Mutations in an antibody Fv modelled against an antitoxin SocA-like Panacea domain-containing protein

The starting design is an antibody Fv that meets helices and loops of the antitoxin SocA-like Panacea domain-containing protein with both chains. Structures and binding outcomes here are all computed, not measured.

Target sequence: MKQKERLKWFCNEILRRKLSLDDFDDKLIIQKAVYIAQKLGMDFNYNFGWHVRGVYSSALTVDIYEINDQDLEYSPSPKEREIAEKLLTIRNVFGHISRTFELISTVMYAREDRGMKDSEITEFVKIVKPWFSEKEIERAIQESYKLN

Starting design, numbered sequentially along each chain: VH: EVQLQESGPSLVKPSQTLSLTCSVTGDSVTSGAWSWIRKFPGNKLEYMGYIYYDGVTVYHPSLKSRISITRDTSKNQHYLQLSSVTTEDTATYYCANLNRSYWGEGTLVTVSA VL: DIVLTQSPATLSVTPGDSVSLSCRASQSDGIIIHWYQQKSHESPRLLIKYRSKRHSGIPSRFSGSGSGTDFTLSINSVETEDFGMYFCQQDLDFQYTFGGGTKLEIK

Computed backbone of the complex, before any changes:
């Protein structure tokens, strides 16, 4: 119960508007943002795997479809607000919210779920997401350290 | 009002490249994911792939070696190229944005000698 | 890789009959099913999104249900305008798949 209220608050906070299930961008952004928030200590208890567009949780998908039409209220803790603010601060570093969170979450996945060192992270991202430049990847590594 | 319109040749010879254009009016290809779908004789639908606003593409695995989806944001168009076609590629081709419920009218492409 | 299996392949009915069309997914986690209708010489038309939500302008005789791996499109009192192809469609991890389709035809 409280987890779904927090999820709805977080989605709306990160998007700065109501989540739209008809918006491909919104759904992509939320998958990456919830992954990042969990790594920063906001535990929604979703299990993320590595899929065709990077980190993904099917349980998260089910939950956002369930809560979308519900009128849910939530009062975030100071820590939860702090984590959301960190994501809001960085969300346009690469010009688009979805691009930023996709790259940051990929870097965090490589480091934290795969145990890679920074040089290994750069090579991994170049291979699996060749649309990101080496300069962008190196900056994303730096930005990911700033989130902690 | 949003309109999607496919254009291109209706007849393509085996081994050639099928090339189609989707022209979008009323919305911008600089947001969302823009798709190609085809309907075979026998009424089967196949999702072919999409291009996302940043140029990232996702393709059906069976087509990955032959398919290219691209866009021109200045013309508000996206494109399908399917190389090395055979008669099995004869289908009605649709451009679409599934999340926004946009579909083109479809264009029949016949592959024959 | 999600495979959507629709059954029956063809369903022959008389106007006024009530029918159910089946869509079965090869895995259960995170499956969100949409339903499309396609009449001859037309583009697909969204009927049901998010398992059970009728799209705007869709008659109330259409309804969607199901969970897990089993999903159903129901048509109460089929009308002559309802004959055509019906497809289920899913999106998982930003990938899209259509089912093989069910042809609804007049008996």
């Amino acid at each position: 119960m409280k987890q779904k209220e927090r999820l709805k608050w977080f989605c709306n906070e990160i998007l700065r508007r109501k989540l739209s299930l008809d918006d491909f961008d919104d759904k992509l952004i939320i998958q990456k943002a919830v992954y990042i928030a969990q790594k920063l200590g906001m535990d929604f208890n979703y299990n993320f795997g590595w899929h065709v567009r990077g980190v993904y949780s099917s349980a998260l998908t089910v939950d956002i479809y369930e809560i979308n039409d519900q009128d849910l209220e939530y009062s975030p803790s100071p820590k939860e607000r702090e984590i959301a603010e960190k994501l809001l601060t960085i969300r346009n570093v690469f010009g688009h919210i979805s691009r930023t969170f996709e790259l940051i979450s990929t870097v965090m996945y490589a480091r934290e779920d795969r145990g890679m060192k920074d040089s290994e992270i750069t090579e991994f991202v170049k291979i699996v997401k060749p649309w990101f430049s080496e300069k962008e990847i190196e900056r994303a590594i730096q930005e990911s350290y700033k989130l902690n | 009002e949003v309109q999607l319109q496919e254009s291109g040749p209706s007849l393509v010879k085996p081994s050639q490249t099928l090339s189609l254009t989707c022209s979008v009016t009323g919305d911008s290809v600089t947001s969302g994911a823009w798709s190609w779908i085809r309907k075979f004789p026998g009424n089967k639908l196949e999702y072919m792939g999409y291009i996302y606003y940043d140029g990232v593409t996702v393709y059906h695995p069976s087509l990955k070696s032959r398919i290219s989806i691209t866009r021109d944001t200045s013309k508000n168009q996206h494109y399908l190229q399917l190389s090395s076609v055979t008669t099995e590629d004869t289908a009605t081709y649709y451009c679409a944005n599934l999340n926004r419920s946009y579909w083109g009218e479809g264009t029949l492409v016949t592959v024959s000698a | 890789d999600i495979v959507l299996t629709q059954s029956p392949a063809t369903l022959s009915v008389t106007p006024g009959d009530s029918v159910s069309l089946s869509c079965r997914a090869s895995q259960s986690d995170g499956i969100i099913i949409h339903w499309y209708q396609q009449k001859s010489h037309e583009s697909p038309r969204l009927l049901i999104k998010y398992r059970s939500k009728r799209h705007s302008g869709i008659p109330s005789r259409f309804s969607g249900s199901g969970s897990g791996t089993d999903f159903t499109l129901s048509i109460n009192s089929v009308e002559t305008e309802d004959f055509g192809m019906y497809f289920c469609q899913q999106d998982l991890d930003f990938q899209y798949t259509f089912g093989g389709g069910t042809k609804l035809e007049i008996k």

Heavy CDR-H2 runs from target Phe24 and Asp25 toward Arg53, Ser98 and Arg99. Light CDR-L3 lies against the target loop spanning His51 to Tyr56, while light CDR-L1 and CDR-L2 flank target Tyr65. Each round mutates the incumbent, the best design so far, and is compared with it.

Round 1 makes light Tyr50→Asn, and predicted affinity is about the same. The smaller CDR-L2 side chain still touches target Tyr65, and heavy Asn99 gains contact with target Asp22. The ring appears dispensable here, but the starting design stays the incumbent.

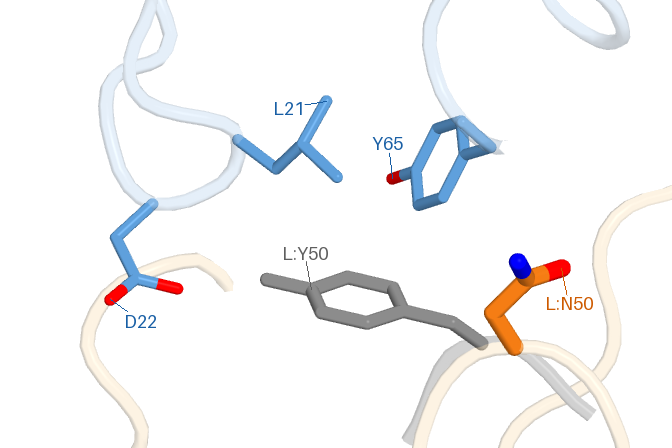
Light Tyr50→Asn with target Leu21, Asp22 and Tyr65, showing the old side chain in gray, the new one in orange and target residues in blue. Only one of the repeated predictions is pictured each time, with dashes for its possible hydrogen bonds; some don't hold up in repeat predictions, and the text doesn't count them.

In round 2, light Ile32→Trp weakens the modelled interaction. This CDR-L1 position keeps target Tyr65 but exchanges Thr61 for Val62. The bulky indole may fit the helix surface less well than isoleucine.

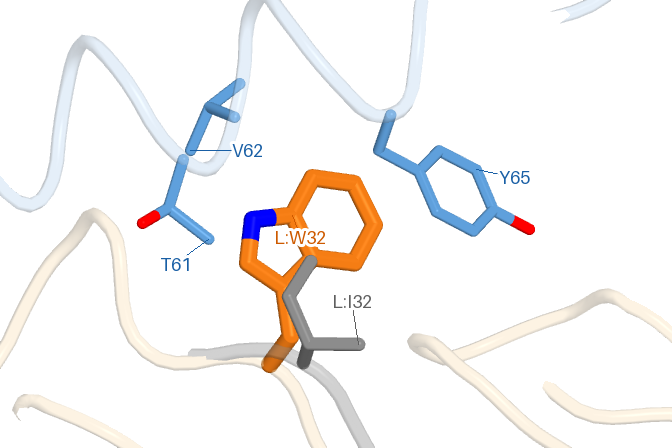
Light Ile32→Trp with target Thr61, Val62 and Tyr65.

Round 3 combines heavy Thr57→Phe + heavy Asn99→Asp, and predicted affinity is higher. In CDR-H3, Asp99 retains contact with target Phe24, reaches Asp22 and forms a salt bridge with Lys27. Neither residue at CDR-H2 position 57 engages the target consistently, and heavy Tyr53 loses its hydrogen bond to target Ser98 while settling against Arg99. The new charge pair is a plausible cause, though neither mutation is tested alone. Both enter the incumbent.

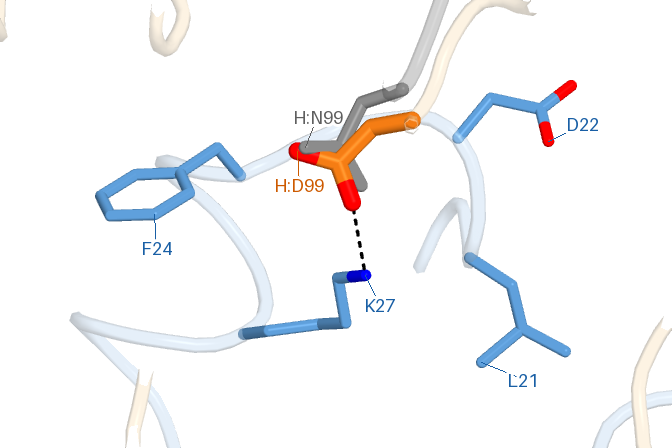
Heavy Asn99→Asp with target Leu21, Asp22, Phe24 and Lys27.

Heavy Asp54→Val, in round 4, is expected to reduce affinity. In the incumbent, this CDR-H2 aspartate pairs with target Arg53, despite lying near the negative Glu102. Valine touches target Arg99 and Trp131 instead, which apparently does not repay the lost salt bridge.

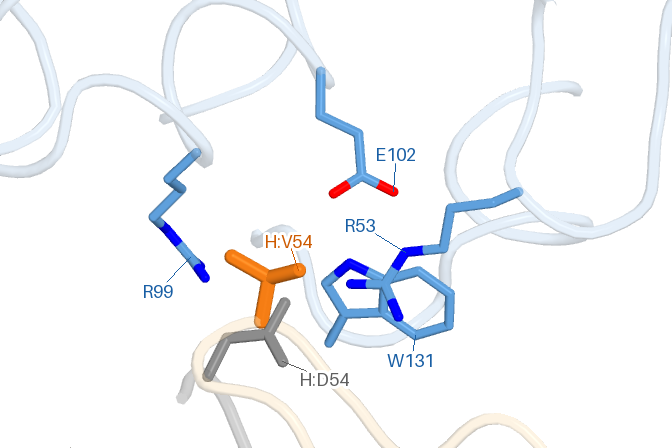
Heavy Asp54→Val with target Arg53, Arg99, Glu102 and Trp131.

With heavy Val58→Asp in round 5, the modelled interaction is essentially unchanged. Valine only grazes target Arg53 from the edge of CDR-H2, and aspartate finds no lasting partner, so little is lost or gained.

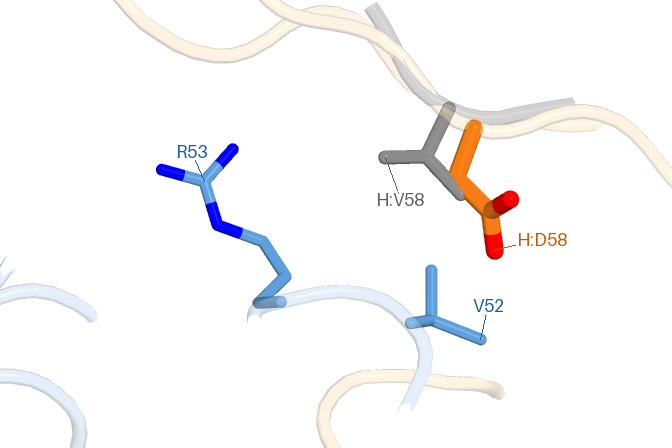
Heavy Val58→Asp with target Val52 and Arg53.

Round 6 tries heavy Val58→Phe, and predicted affinity again holds level. The ring reaches target Val52, and light Asp91 pairs with target Lys27, but heavy Tyr52 leaves target Leu28 and heavy Tyr53 leaves target Arg99. These changes may offset each other. Heavy Val58 stays.

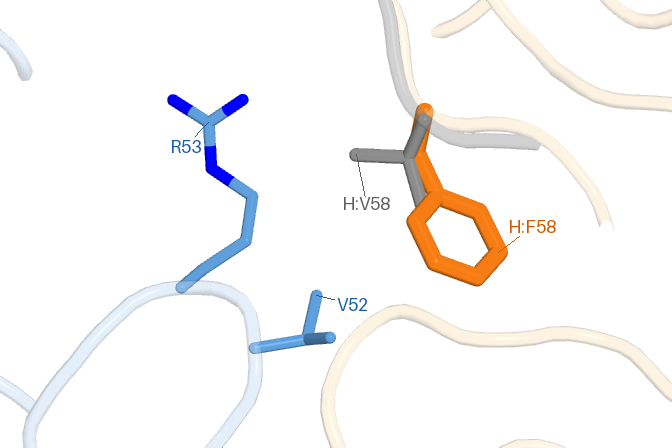
Heavy Val58→Phe with target Val52 and Arg53.

Round 7 introduces heavy Tyr53→Glu, and the modelled interaction gets much weaker. The CDR-H2 tyrosine rests against target His96, Ser98 and Arg99 and hydrogen-bonds to the Arg99 backbone. Glutamate gives this up and puts a negative charge near target Asp25, probably adding repulsion.

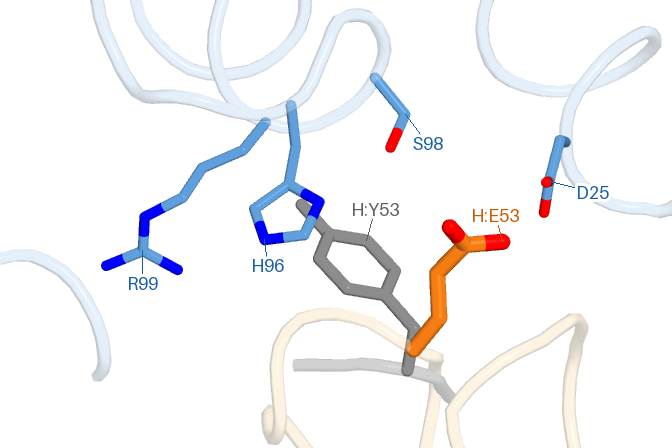
Heavy Tyr53→Glu with target Asp25, His96, Ser98 and Arg99.

In round 8, heavy Asp54→Arg is expected to reduce affinity sharply. The complex cannot be modelled reliably, so the new contacts are unknown. Together with the valine result, this suggests that the position benefits from a negative charge near target Arg53 and Arg99.

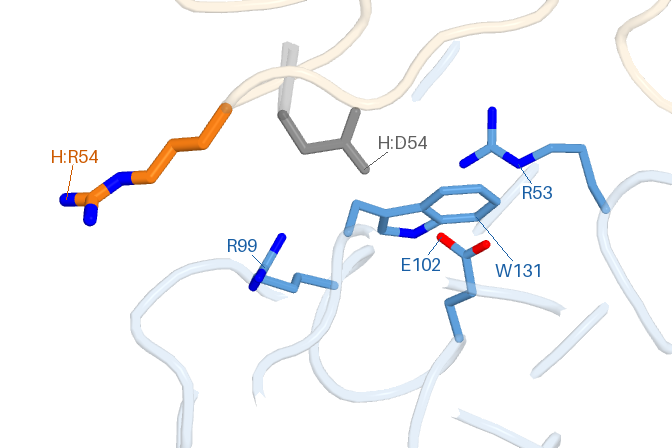
Heavy Asp54→Arg with target Arg53, Arg99, Glu102 and Trp131.

Light Phe94→Leu, in round 9, lowers predicted affinity. The CDR-L3 ring sits among target Phe24, Lys27, Leu28, Gln31, Arg53 and Tyr56, whereas leucine reaches only Phe24. Neighbouring light Asp93 also loses hydrogen bonds to target His51 and the Val52 backbone. Leucine seems too small to fill this pocket.

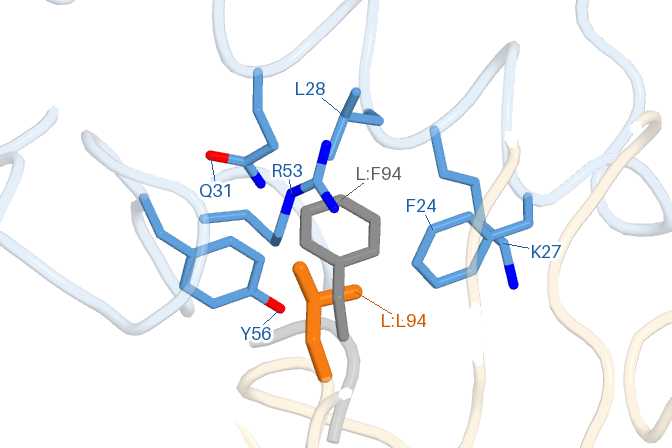
Light Phe94→Leu with target Phe24, Lys27, Leu28, Gln31, Arg53 and Tyr56.

Round 10 makes heavy Tyr52→His, and the modelled interaction gets stronger. In CDR-H2, histidine keeps the contact with target Phe24 and the hydrogen bond to Asp25, gives up Leu28 and Ser98, and adds a hydrogen bond to Arg53. Heavy Tyr50 now also bonds to target Arg53, which heavy Asp54 releases, and heavy Tyr53 returns from target Arg99 to Ser98. A compact ring that both donates and accepts hydrogen bonds may suit this polar patch better. The mutation joins the incumbent.

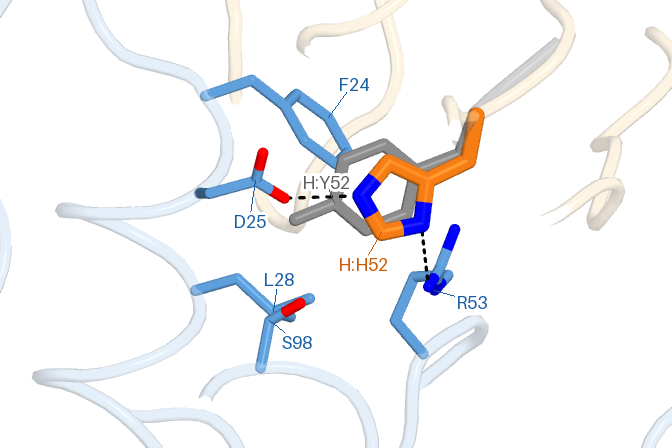
Heavy Tyr52→His with target Phe24, Asp25, Leu28, Arg53 and Ser98.

After heavy Tyr53→Phe in round 11, predicted affinity is much lower. The ring still meets target Asp25 and His96, but without a hydroxyl it cannot bond to Ser98. Since glutamate also fares badly, the position appears to need a hydroxyl held at the end of a neutral ring.

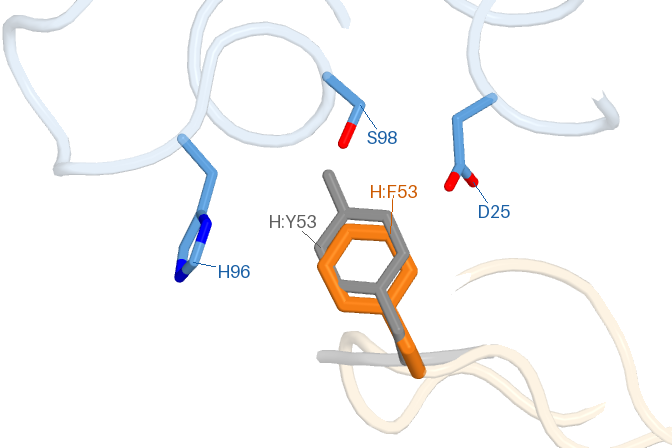
Heavy Tyr53→Phe with target Asp25, His96 and Ser98.

Round 12 combines heavy Gly32→Met + light Lys53→Tyr, and the modelled interaction weakens greatly. Methionine in CDR-H1 loses glycine's slight contact with target Phe24 and Asp25, while tyrosine in CDR-L2 forfeits the salt bridge to target Asp69. Light Asp93 also loses hydrogen bonds to target His51 and Tyr56. New pairings elsewhere, including heavy Arg100 with target Asp23, evidently fall short, and the loss cannot be assigned to either mutation alone.

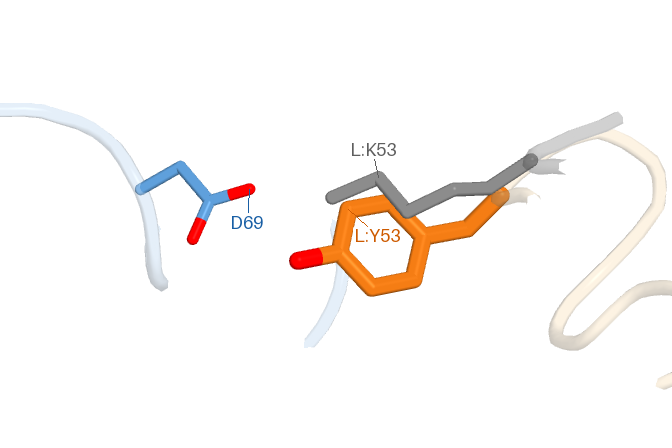
Light Lys53→Tyr with target Asp69.

Round 13 tests heavy Gly32→Trp, which is expected to reduce affinity. Tryptophan makes no sustained target contact, and heavy Asp54 loses its current salt bridge with target Arg99, although light Asp91 gains one with target Lys27. As with methionine, added bulk finds no partner and may disturb the neighbouring loops.

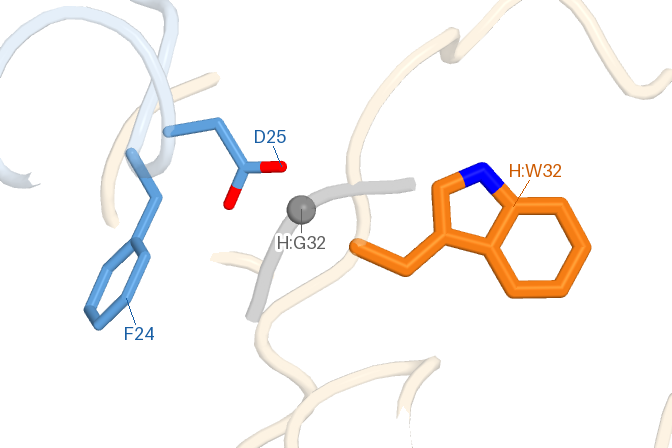
Heavy Gly32→Trp with target Phe24 and Asp25.

Light Gly30→Met, in round 14, gives lower predicted affinity. Glycine in CDR-L1 just brushes target Ser58 and Val62, whereas methionine lies against Ala59 and Val62. Heavy Asp54 shifts from target Arg99 to Arg53, near Glu102. These contacts do not clearly explain the loss.

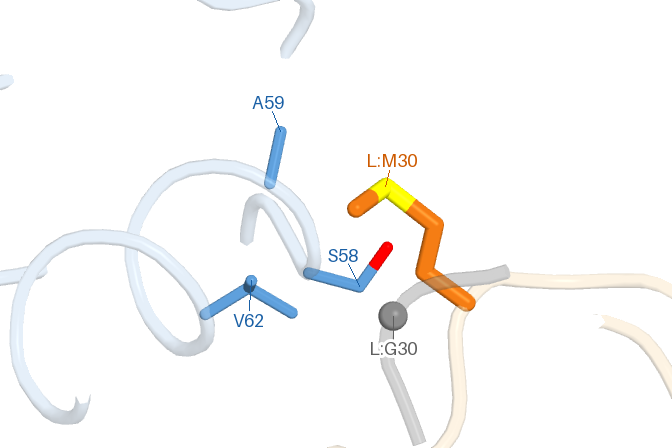
Light Gly30→Met with target Ser58, Ala59 and Val62.

In round 15, light Asp91→Glu leaves the modelled interaction about level. The longer CDR-L3 side chain turns marginal contacts into a salt bridge with target Lys27 and a hydrogen bond to Tyr65. However, light Leu92 leaves target Tyr56, and heavy Asp54 shifts as in round 14. The extra bonds bring no net benefit, and light Asp91 stays.

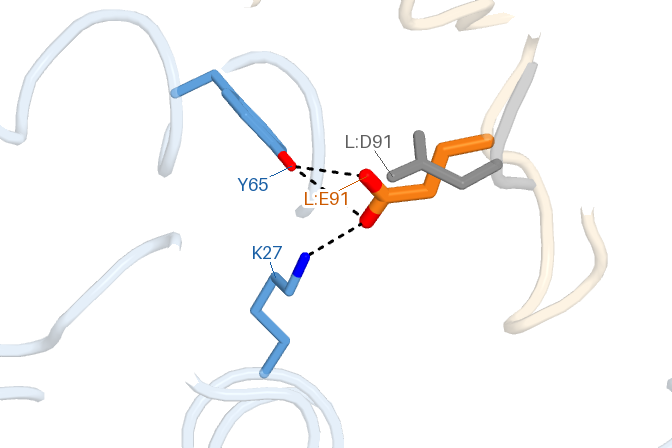
Light Asp91→Glu with target Lys27 and Tyr65.

Round 16 makes heavy Gly55→Ile, which is expected to enhance affinity. Where glycine has no lasting contact, this CDR-H2 isoleucine nestles against target Arg53 and Trp131, plausibly covering the indole and the arginine's nonpolar stem. Heavy Val56 gives up target Trp131, heavy Phe57 takes over target Val52 from heavy Val58, and light Tyr50 gains a hydrogen bond to target Asp22. This design becomes the incumbent.

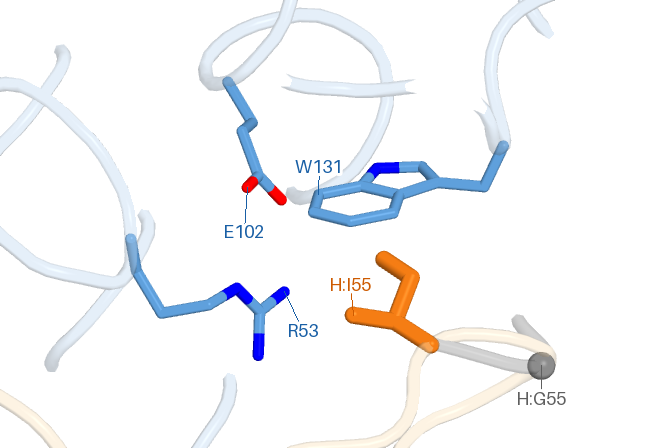
Heavy Gly55→Ile with target Arg53, Glu102 and Trp131, the old binder overlaid on the new pose.

With heavy Thr30→Arg + light Ser52→Asn in round 17, predicted affinity hardly moves. Neither position, in CDR-H1 and CDR-L2 respectively, engages the target before or after. Light Tyr50 loses its bond to target Asp22 without evident cost, and the pair is not retained.

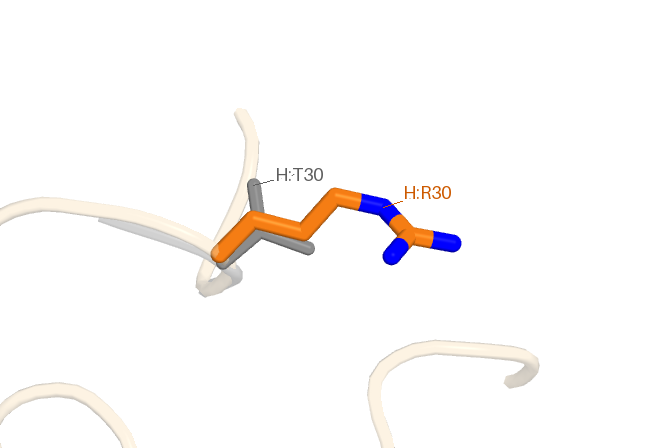
Heavy Thr30→Arg, with no target residue near enough to be drawn.

The best design is that of round 16, carrying heavy Tyr52→His + Gly55→Ile + Thr57→Phe + Asn99→Asp with the light chain unchanged. Its interface is modelled with confidence, and its predicted affinity is much higher than that of the starting design.

Final design: VH: EVQLQESGPSLVKPSQTLSLTCSVTGDSVTSGAWSWIRKFPGNKLEYMGYIHYDIVFVYHPSLKSRISITRDTSKNQHYLQLSSVTTEDTATYYCANLDRSYWGEGTLVTVSA VL: DIVLTQSPATLSVTPGDSVSLSCRASQSDGIIIHWYQQKSHESPRLLIKYRSKRHSGIPSRFSGSGSGTDFTLSINSVETEDFGMYFCQQDLDFQYTFGGGTKLEIK

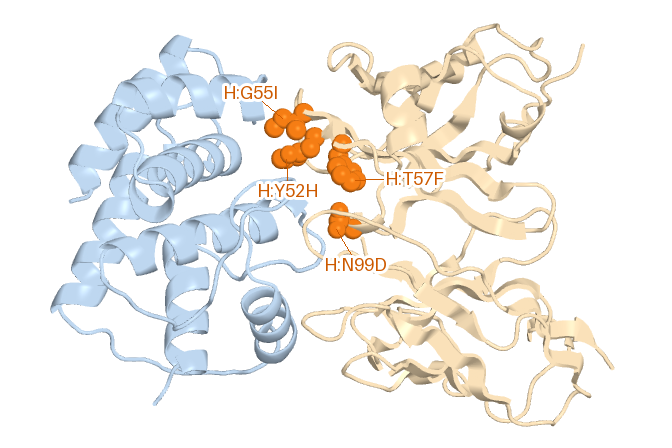
The final complex, with the target in pale blue, the binder in pale orange and side chains that differ from the start as orange spheres.

Against this target, the predictions favor a closely fitted CDR-H2: histidine at heavy 52 between target Asp25 and Arg53, tyrosine at heavy 53 with its hydroxyl toward target Ser98, aspartate at heavy 54 near the target's arginines, and a branched hydrophobic residue at heavy 55 against target Trp131. They also favor an aromatic ring at light 94 in the pocket by target Phe24 and Tyr56. Aspartate at heavy 99, facing target Lys27, is supported only together with phenylalanine at heavy 57. Light Lys49 and Lys53 complement target Asp22 and Asp69, though their individual value is untested.

Heavy 58, light 50 and light 91 tolerate the substitutions tried. The predictions argue against removing the hydroxyl at heavy 53, neutralizing or reversing the charge at heavy 54, shrinking light 94, and adding bulk at heavy 32, light 30 or light 32.